Engineer: I have two sequences to discuss. The target is the plasmid replication, integration and excision activator from Actinomycetes, possibly one domain of it, and the binder is a nanobody. Numbering runs sequentially along each chain.
Target: MAIQGPIPVTYAMVFPHGCYVVGEVEPVKDFDASAGGRFVQARDKQTGELVWQVAVMDGDPTLKPAQKTVAVKILAPVQPVPPQPMPGLPFTPVEFDGVSITPYVNAAGRLAYSIKVREMHAPRQNAQPVQTASSKASAGRDAA
Starting binder: EVQLVESGGGLVQAGGSLRLSCVASGINLSTDLTAWYRQPPGNERDWVATILHDIIKYADSVKGRFTVSRDNAKNTLYLQMNSLEPEDTATYYCWDGRFQIWGQGTLVTVSS

Predicted structure:
């Protein structure tokens, strides 16, 4: 069976160690439609939505330097806004929803993956508050 | 399930040293963006130091005096504090960025 089109995956399958925004969200240029010097933003061929891009640093400690930063494409009608950075912190943790990958052969003849997502947000906190009392209570609840 | 517990705070004379520990359970700190923050009495929480992989960054106010390190076998983040000044008096917090979790803090008091 040949896989056709983007492959839906979970966030944890792509970023099992998390990831961190290291750049700004930028519109992706449609190079064919931008001929003649006018910027035309690319649209996803399957959904017709505008394509945005952000660089993230992969949390995987075993990655080689050239693999630490990856581009993530975001399909959204308006420019996505990263989570509010923590004061002083040079990295912003993020998670993605609606993740899909498209395998391709890159210019070096190696397998690579294009990563598309539908949403970018702060990592979700554990529902248990950090309390010292033996945390035997089973209640899970997101912190605001 | 996920918990961070700081320890090692206390009273120390100016010029002295302390080592803070942050023990994690339910998560693996070796792979996460982690940080130390501190909250001086009556003030907002300030960033102190960050570690991610082999990338380590310090706030200017502690650079050269504080050292962050990690012991993966013990799942523990450390903050070695040398040449302490009264301005270093604060509650020190450990933070994990992947799970957005804070510890309860450990108080450091530096007397003149």
């Amino acid at each position: 069976m040949a896989i056709q089109g983007p492959i839906p995956v979970t966030y944890a399958m792509v970023f099992p160690h998390g990831c961190y925004v290291v750049g700004e969200v930028e519109p992706v240029k449609d190079f064919d439609a931008s001929a003649g010097g006018r910027f035309v933003q690319a649209r996803d061929k399957q959904t017709g939505e505008l394509v945005w891009q952000v660089a993230v640093m992969d949390g995987d400690p075993t990655l080689k330097p050239a693999q630490k930063t990856v581009a993530v494409k975001i399909l959204a009608p308006v420019q996505p806004v990263p989570p509010q950075p923590m004061p002083g912190l040079p990295f912003t943790p993020v998670e993605f929803d609606g993740v899909s990958i498209t395998p391709y052969v890159n210019a070096a003849g190696r397998l690579a993956y294009s990563i598309k997502v539908r949403e970018m947000h702060a990592p979700r906190q554990n529902a248990q508050p950090v309390q010292t009392a033996s945390s035997k209570a089973s209640a899970g609840r997101d912190a605001a | 399930e996920v918990q961070l517990v700081e320890s090692g705070g206390g009273l120390v004379q100016a010029g002295g040293s302390l080592r803070l520990s942050c023990v994690a359970s339910g998560i693996n700190l070796s792979t996460d963006l982690t940080a130390w923050y501190r909250q001086p009495p009556g003030n907002e929480r300030d960033w102190v130091a960050t570690i991610l992989h082999d990338i380590i960054k310090y706030a200017d106010s502690v650079k050269g005096r504080f050292t962050v390190s990690r012991d993966n076998a013990k799942n523990t983040l450390y903050l070695q504090m040398n040449s302490l000044e009264p301005e270093d008096t604060a509650t020190y917090y450990c933070w994990d960025g992947r799970f957005q979790i804070w510890g309860q803090g450990t108080l450091v008091t530096v007397s003149s």
How does the starting design sit?

Analyst: Mostly on loops, many of them rich in proline. The binder's W47, T50, K57 and W95 meet the target's stretch from M86 to F91, with Y37 hydrogen-bonding to the backbone of P87. L33, L52 and I55 cover nonpolar surface around the target's Y20, M57 and F91. H53 hydrogen-bonds to the backbone of D58, D54 forms a salt bridge with K68, R98 hydrogen-bonds to the backbone of P16, and Q100 rests against P123. All of this is modelled: poses and rankings come from a structure prediction model's view of the interface, and no experiment has confirmed them.

Engineer: The first step is D32→K + T50→F, two CDR1 and CDR2 positions. What were the old residues doing?

Analyst: D32 only grazes the target's Y20, and T50 touches L89. With both replacements the design ranks lower, so the starting design remains the incumbent. F50 does reach further, to the target's L89, P90 and F91, while K32 still only grazes Y20. But I55 loses M57 and F91, and R98 trades its bond to P16 for a salt bridge with E95. My inference is that the bulky ring's gain is paid for by its neighbours, though the pair can't be separated.

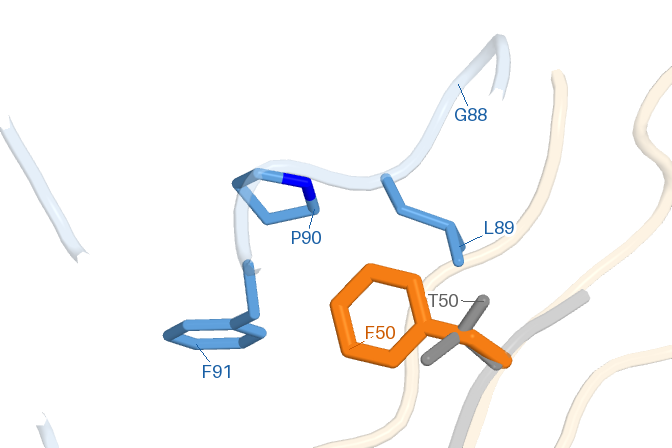
T50→F beside the target's G88, L89, P90 and F91, with the old side chain gray, the new one orange and the target blue. Only one of the repeated predictions is pictured each time, with dashes for its possible hydrogen bonds; only those that persist from model to model count as bonds in the text.

Engineer: Next, from the same incumbent, L33→I + I55→L. These look like gentle swaps.

Analyst: L33 makes a backbone hydrogen bond to the target's Y20 and lies against Y20, F91 and P93; I55 covers M57 and F91. The predicted affinity is essentially unchanged, and the incumbent stays. I33 keeps the backbone bond and Y20 but exchanges F91 and P93 for L89. L55 keeps only F91, and H53 loses its bond to D58. Probably the similar size and greasiness of the new side chains limit the damage.

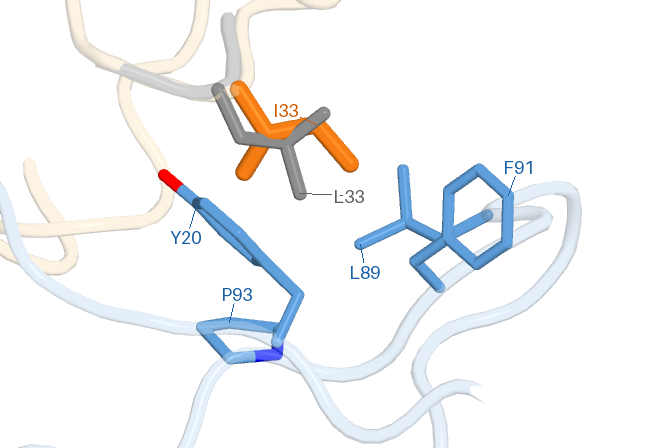
L33→I beside the target's Y20, L89, F91 and P93.

Engineer: Then T31→S + Q100→L, in CDR1 and CDR3.

Analyst: T31 touches the target's H17 and P61, and Q100 touches P123. This pair is expected to be a stronger binder, and it becomes the incumbent. S31 keeps P61 but gives up H17, while L100 holds P123 and adds Q125. A nonpolar leucine plausibly suits a proline surface better than a polar amide does, but the step doesn't isolate it from T31→S.

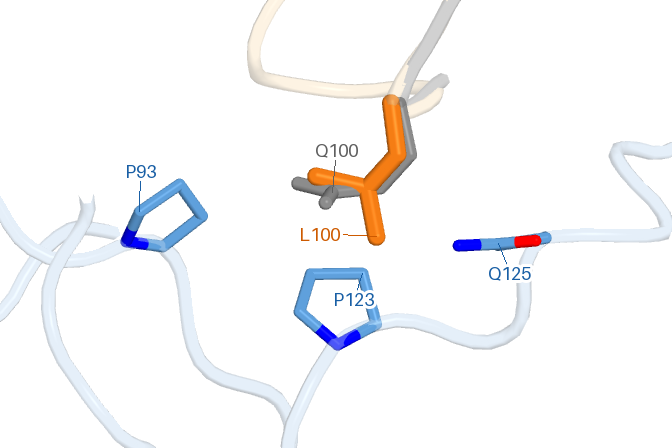
Q100→L beside the target's P93, P123 and Q125, with the old binder laid onto the new pose.

Engineer: On that incumbent, N28→H + H53→E.

Analyst: N28 has no steady contact. H53 is busy: it touches the target's M57, G59, D60, P61 and K68 and hydrogen-bonds to the backbone of D58. The new design is much less likely to bind, by the model, and is dropped. Neither new residue can be placed with confidence, so there are no contacts to compare. One inference is that a negative glutamate is poorly suited next to the target's D58 and D60, even with K68 nearby.

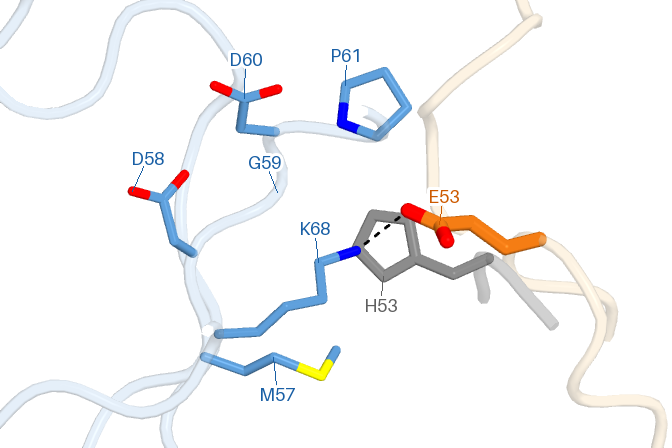
H53→E beside the target's M57, D58, G59, D60, P61 and K68.

Engineer: D32→H + I101→W comes next. Does either old residue matter much?

Analyst: Not by contacts: D32 grazes the target's Y20, and I101 has nothing steady. Yet the new design scores above the incumbent and replaces it. W101 now covers the target's A127, Q128 and P129, and F99 reaches N126. R98 adds a hydrogen bond to the backbone of H17 and touches G18. H32 still only grazes Y20. The broad aromatic surface of tryptophan may explain the gain, but H32 came along with it.

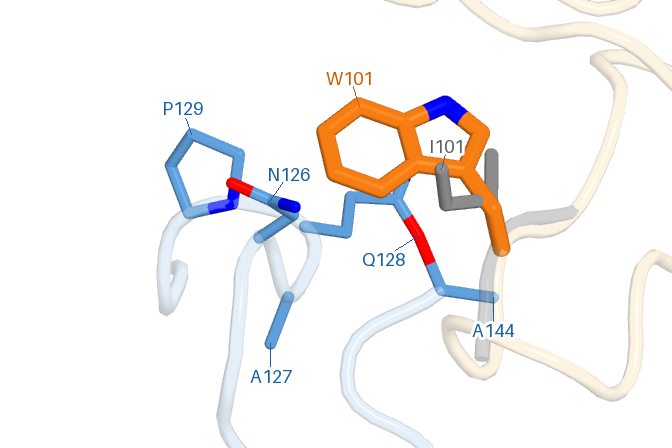
I101→W beside the target's N126, A127, Q128 and P129, with the old binder laid onto the new pose.

Engineer: Now a step that puts the isoleucine back: D54→E + W101→I.

Analyst: In this incumbent D54 merely brushes the target's K68, while W101 has the three contacts just described. The result scores level with the incumbent, which is kept. E54 finds no steady contact, I101 only grazes A127, and F99 loses N126. The contacts don't explain why so much lost surface costs so little. Either W101 adds less than it appears to, or E54 compensates in a way the contacts don't show.

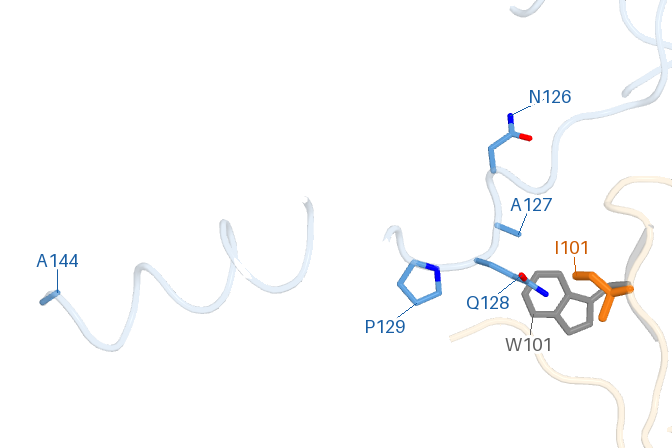
W101→I beside the target's N126, A127, Q128 and P129.

Engineer: L52→V + R98→K, then. Both look conservative.

Analyst: L52 lies on the target's Y20, M57 and F91. R98 hydrogen-bonds to the backbones of P16 and H17 and touches H17 and G18. Predicted affinity falls, and the incumbent stands. V52 keeps all three contacts, and W47 and T50 even gain P90. K98, however, keeps only the bond to P16 and the touch on H17. Lysine preserves the charge but offers fewer hydrogen-bonding groups than arginine, which is a likely, unproven reason.

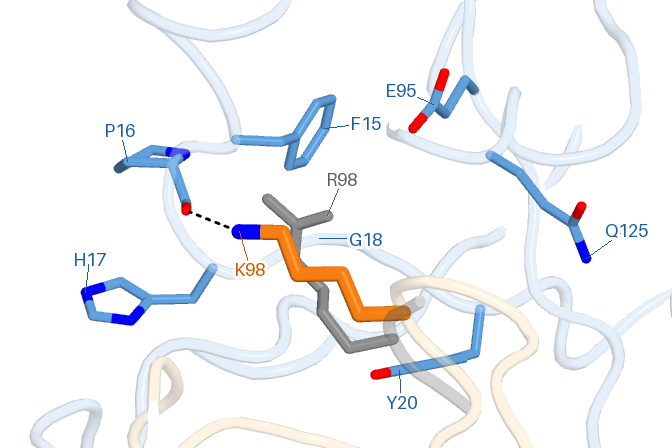
R98→K beside the target's P16, H17, G18 and E95.

Engineer: What about two CDR3 neighbours together, L100→G + W101→M?

Analyst: L100 touches the target's P93 and P123, and W101 covers A127, Q128 and P129. The pair ranks far lower, so it is not carried forward. G100 only grazes Q125, M101 touches nothing steadily, F99 loses N126, and the whole pose shifts. Glycine has no side chain to fill leucine's place, which probably hurts, but the two losses are tangled together.

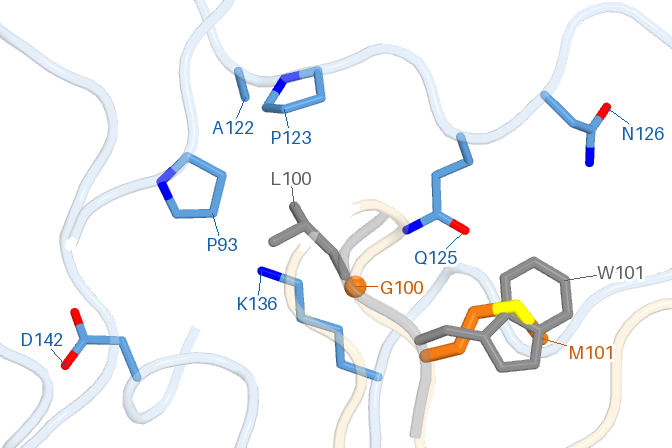
L100→G and W101→M beside the target's P93, P123, Q125 and N126.

Engineer: D54→E returns, now paired with T50→M.

Analyst: T50 sits on the target's L89, and D54 just brushes K68. This time the design is more likely to bind, by the model, and becomes the incumbent. M50 spreads over L89, P90 and F91, and E54 forms a salt bridge with K68. W47 also picks up P90, and K57 picks up F91. A long nonpolar side chain fits this greasy patch, I infer. Phenylalanine reached the same three residues in a losing pair, though, so reach alone doesn't guarantee a gain.

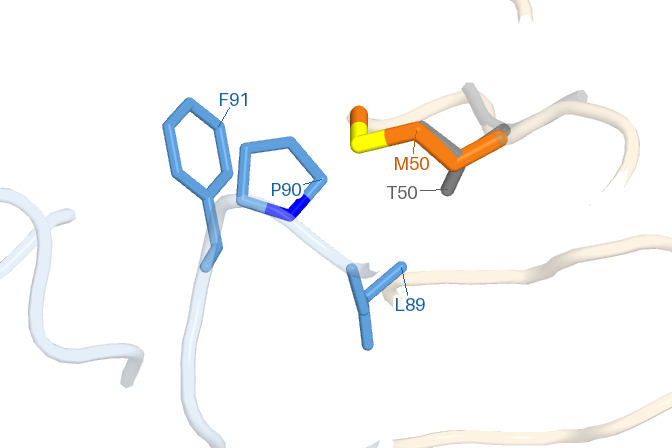
T50→M beside the target's L89, P90 and F91.

Engineer: I27→R + I55→S is the next step.

Analyst: I27 has no steady contact; I55 covers the target's M57 and F91. The design is expected to be a weaker binder, and the incumbent holds. R27 still touches nothing steadily, and S55 is left grazing F91. W47 loses P90 and K57 loses F91. The likeliest reason is that small, polar serine can't replace isoleucine's nonpolar surface.

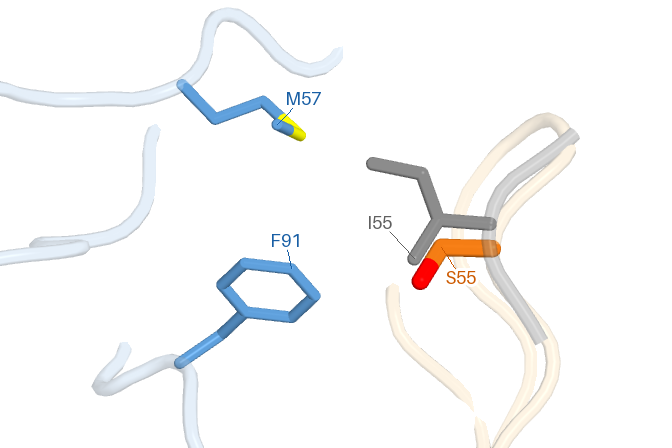
I55→S beside the target's M57 and F91.

Engineer: Would a bigger side chain help at 52? The step is L52→W + L100→A.

Analyst: L52 covers the target's Y20, M57 and F91, and L100 covers P93 and P123. Predicted affinity drops steeply, and the step is abandoned. W52 keeps its contacts and adds G59, but A100 keeps only P123, and the pose shifts. M50 and W47 lose P90; H53 loses M57, though it gains a hydrogen bond to the backbone of G59. Tryptophan's bulk may disturb the fit while alanine leaves a gap, but the step can't say which matters more.

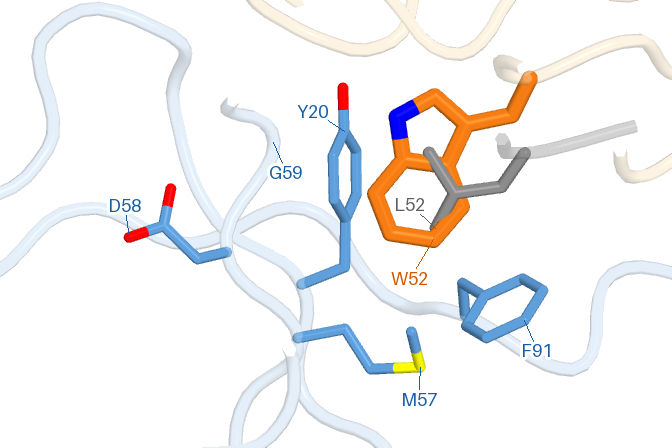
L52→W beside the target's Y20, M57, D58, G59 and F91.

Engineer: L33→D + L100→S puts polar groups at two greasy positions.

Analyst: L33 makes its backbone hydrogen bond to the target's Y20 and lies against that same residue. L100 touches P93 and P123. The new design scores far below the incumbent, which remains. Neither replacement is placed confidently, so no new contacts can be read. A charged aspartate among nonpolar neighbours is a reasonable suspect, with serine at 100 a possible second.

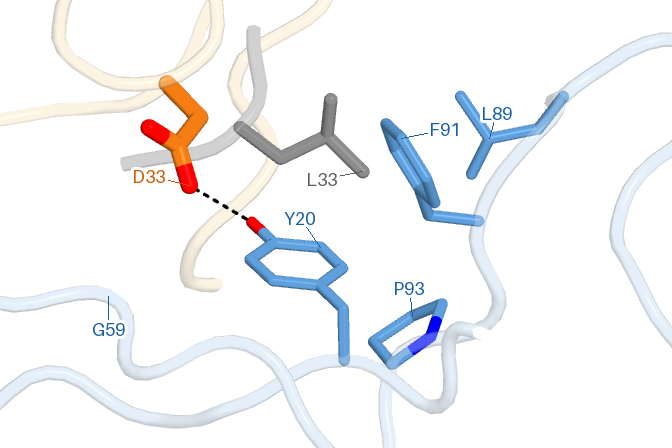
L33→D beside the target's Y20, L89, F91 and P93.

Engineer: N28→Y + G97→W adds two large aromatics.

Analyst: N28 touches nothing steadily, and G97 grazes the target's Y20, P93 and P123. The model ranks the result far lower, and the incumbent is retained. Again neither new residue has a trustworthy position. Glycine is the smallest residue and already lies near the target, so tryptophan is probably too large there; Y28's share is unknown.

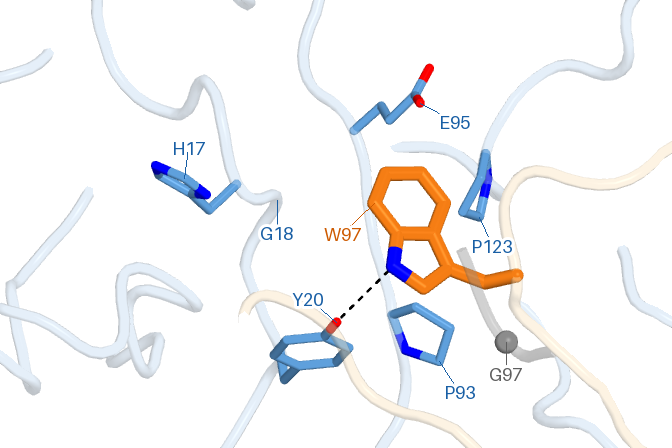
G97→W beside the target's H17, Y20, P93 and P123.

Engineer: Now a triple: S30→T + T34→L + I56→E.

Analyst: S30 grazes the target's P61, while T34 and I56 have no steady contact. Predicted affinity rises, and the triple becomes the incumbent. T30 now makes a firm contact with P61, plausibly through threonine's extra methyl group. L34 and E56 still touch nothing steadily, so if they contribute, the contacts don't show how.

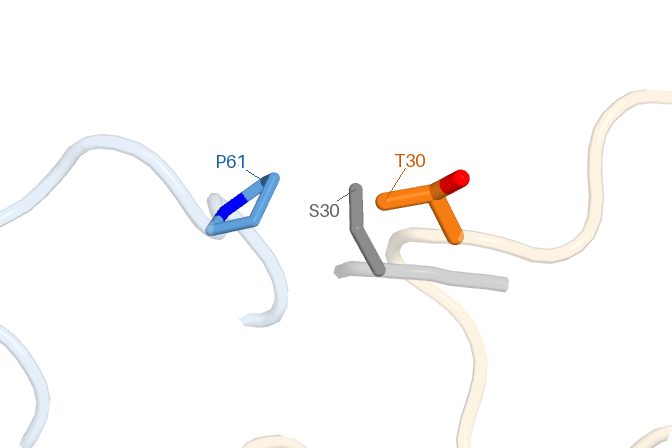
S30→T beside the target's P61.

Engineer: Another triple: M50→V + H53→N + W101→T.

Analyst: M50 covers the target's L89, P90 and F91. H53 touches M57, G59 and K68 and hydrogen-bonds to the backbone of D58, and W101 touches Q128. The outcome is a large predicted loss, and the incumbent stays. V50 keeps its three contacts. N53 bonds to the backbone of G59 instead and touches P61, while T101 has nothing steady. S31 gains a hydrogen bond to H17, but T30 loses P61. Shorter side chains at 53 and 101 may be the trouble, though no single one is isolated.

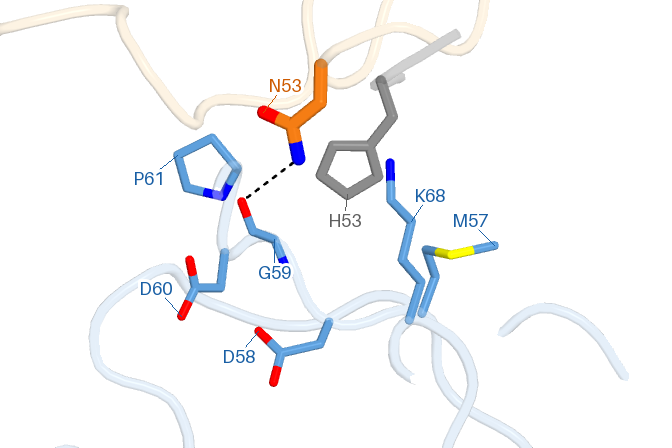
H53→N beside the target's M57, D58, G59, D60, P61 and K68.

Engineer: M50→T + L100→Q restores both starting residues at those positions. What happens?

Analyst: M50 has the contacts just named, and L100 touches the target's P93, P123 and Q125. The design is expected to be a weaker binder, so the incumbent is kept. T50 still reaches all three of its residues, but Q100 holds only P123. L33 loses L89, and I55 and K57 both lose F91. Less nonpolar surface at the two positions is the likely common cause.

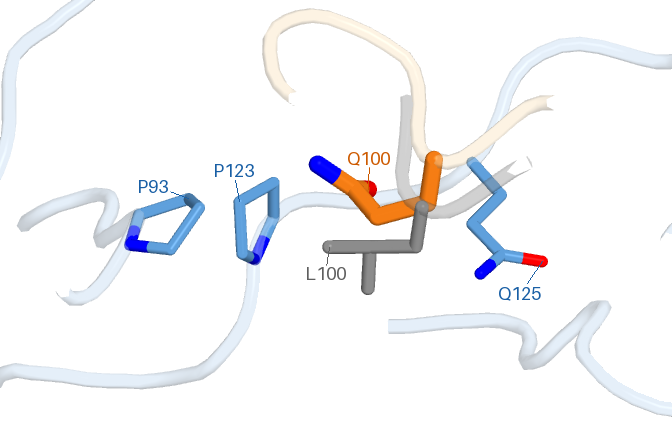
L100→Q beside the target's P93, P123 and Q125.

Engineer: And K57→G + F99→Y?

Analyst: K57 lies along the target's P90 and F91; F99 grazes Q125. This pair ranks below the incumbent and is not adopted. G57 touches nothing, while Y99 makes a fuller contact with Q125. H53 gains D60, but T30, L33 and W47 lose P61, L89 and P90 respectively. Losing lysine's long side chain probably outweighs the gain at 99.

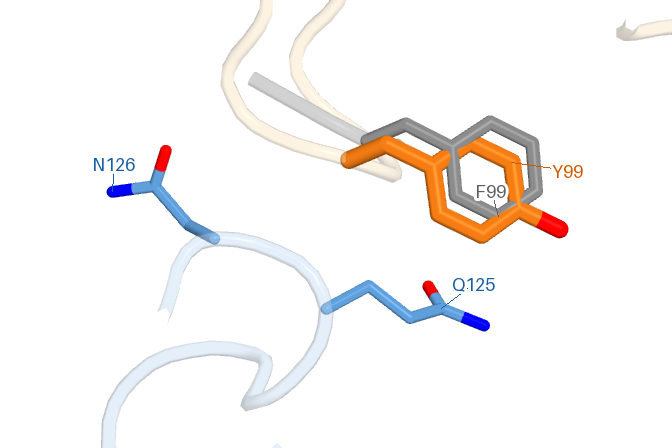
F99→Y beside the target's Q125 and N126.

Engineer: So which design comes out on top, and how does it compare with the start?

Analyst: The incumbent from the S30→T + T34→L + I56→E step. It is predicted to bind far better than the starting design, and the model is confident of its interface.
Best design: EVQLVESGGGLVQAGGSLRLSCVASGINLTSHLLAWYRQPPGNERDWVAMILHEIEKYADSVKGRFTVSRDNAKNTLYLQMNSLEPEDTATYYCWDGRFLWWGQGTLVTVSS

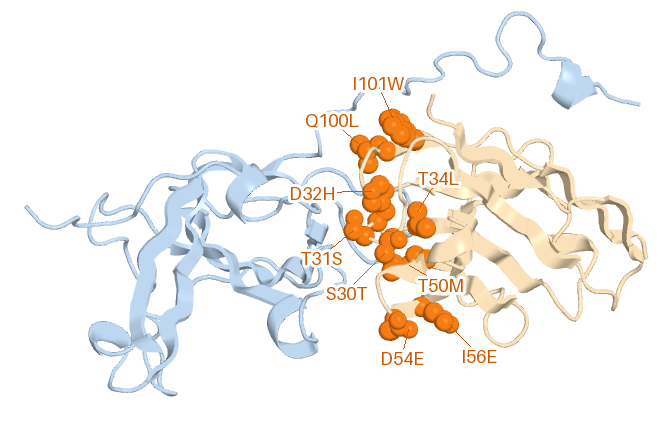
The whole final complex, with the target pale blue, the binder pale orange, and the side chains that differ from the start as orange spheres.

Engineer: What does this target want from a binder?

Analyst: The predictions favor nonpolar side chains across its greasy, proline-rich loops. L33, L52 and I55 serve the area around the target's Y20, M57 and F91. Swapping leucine and isoleucine at 33 and 55 is tolerated, while the steps with aspartate at 33 or serine at 55 lose. At 50, methionine is in the best design, and the steps with phenylalanine, valine or a return to threonine all fall short. Leucine at 100 has the steadiest support: glycine, alanine, serine and glutamine each appear in a losing step, though always with a partner.

Polar contacts matter at the edges. Keep H53 for the backbone of D58, R98 for the backbone of P16, and a long K57 along P90 and F91. E54 can pair with K68, but it did so in only one of its two steps. W101 is less certain, since returning it to isoleucine alongside E54 cost nothing.

Avoid a negative charge at 33 or 53, bulk at 97, and short or polar side chains at 100. Because every step combined replacements, treat these as leanings to test one at a time.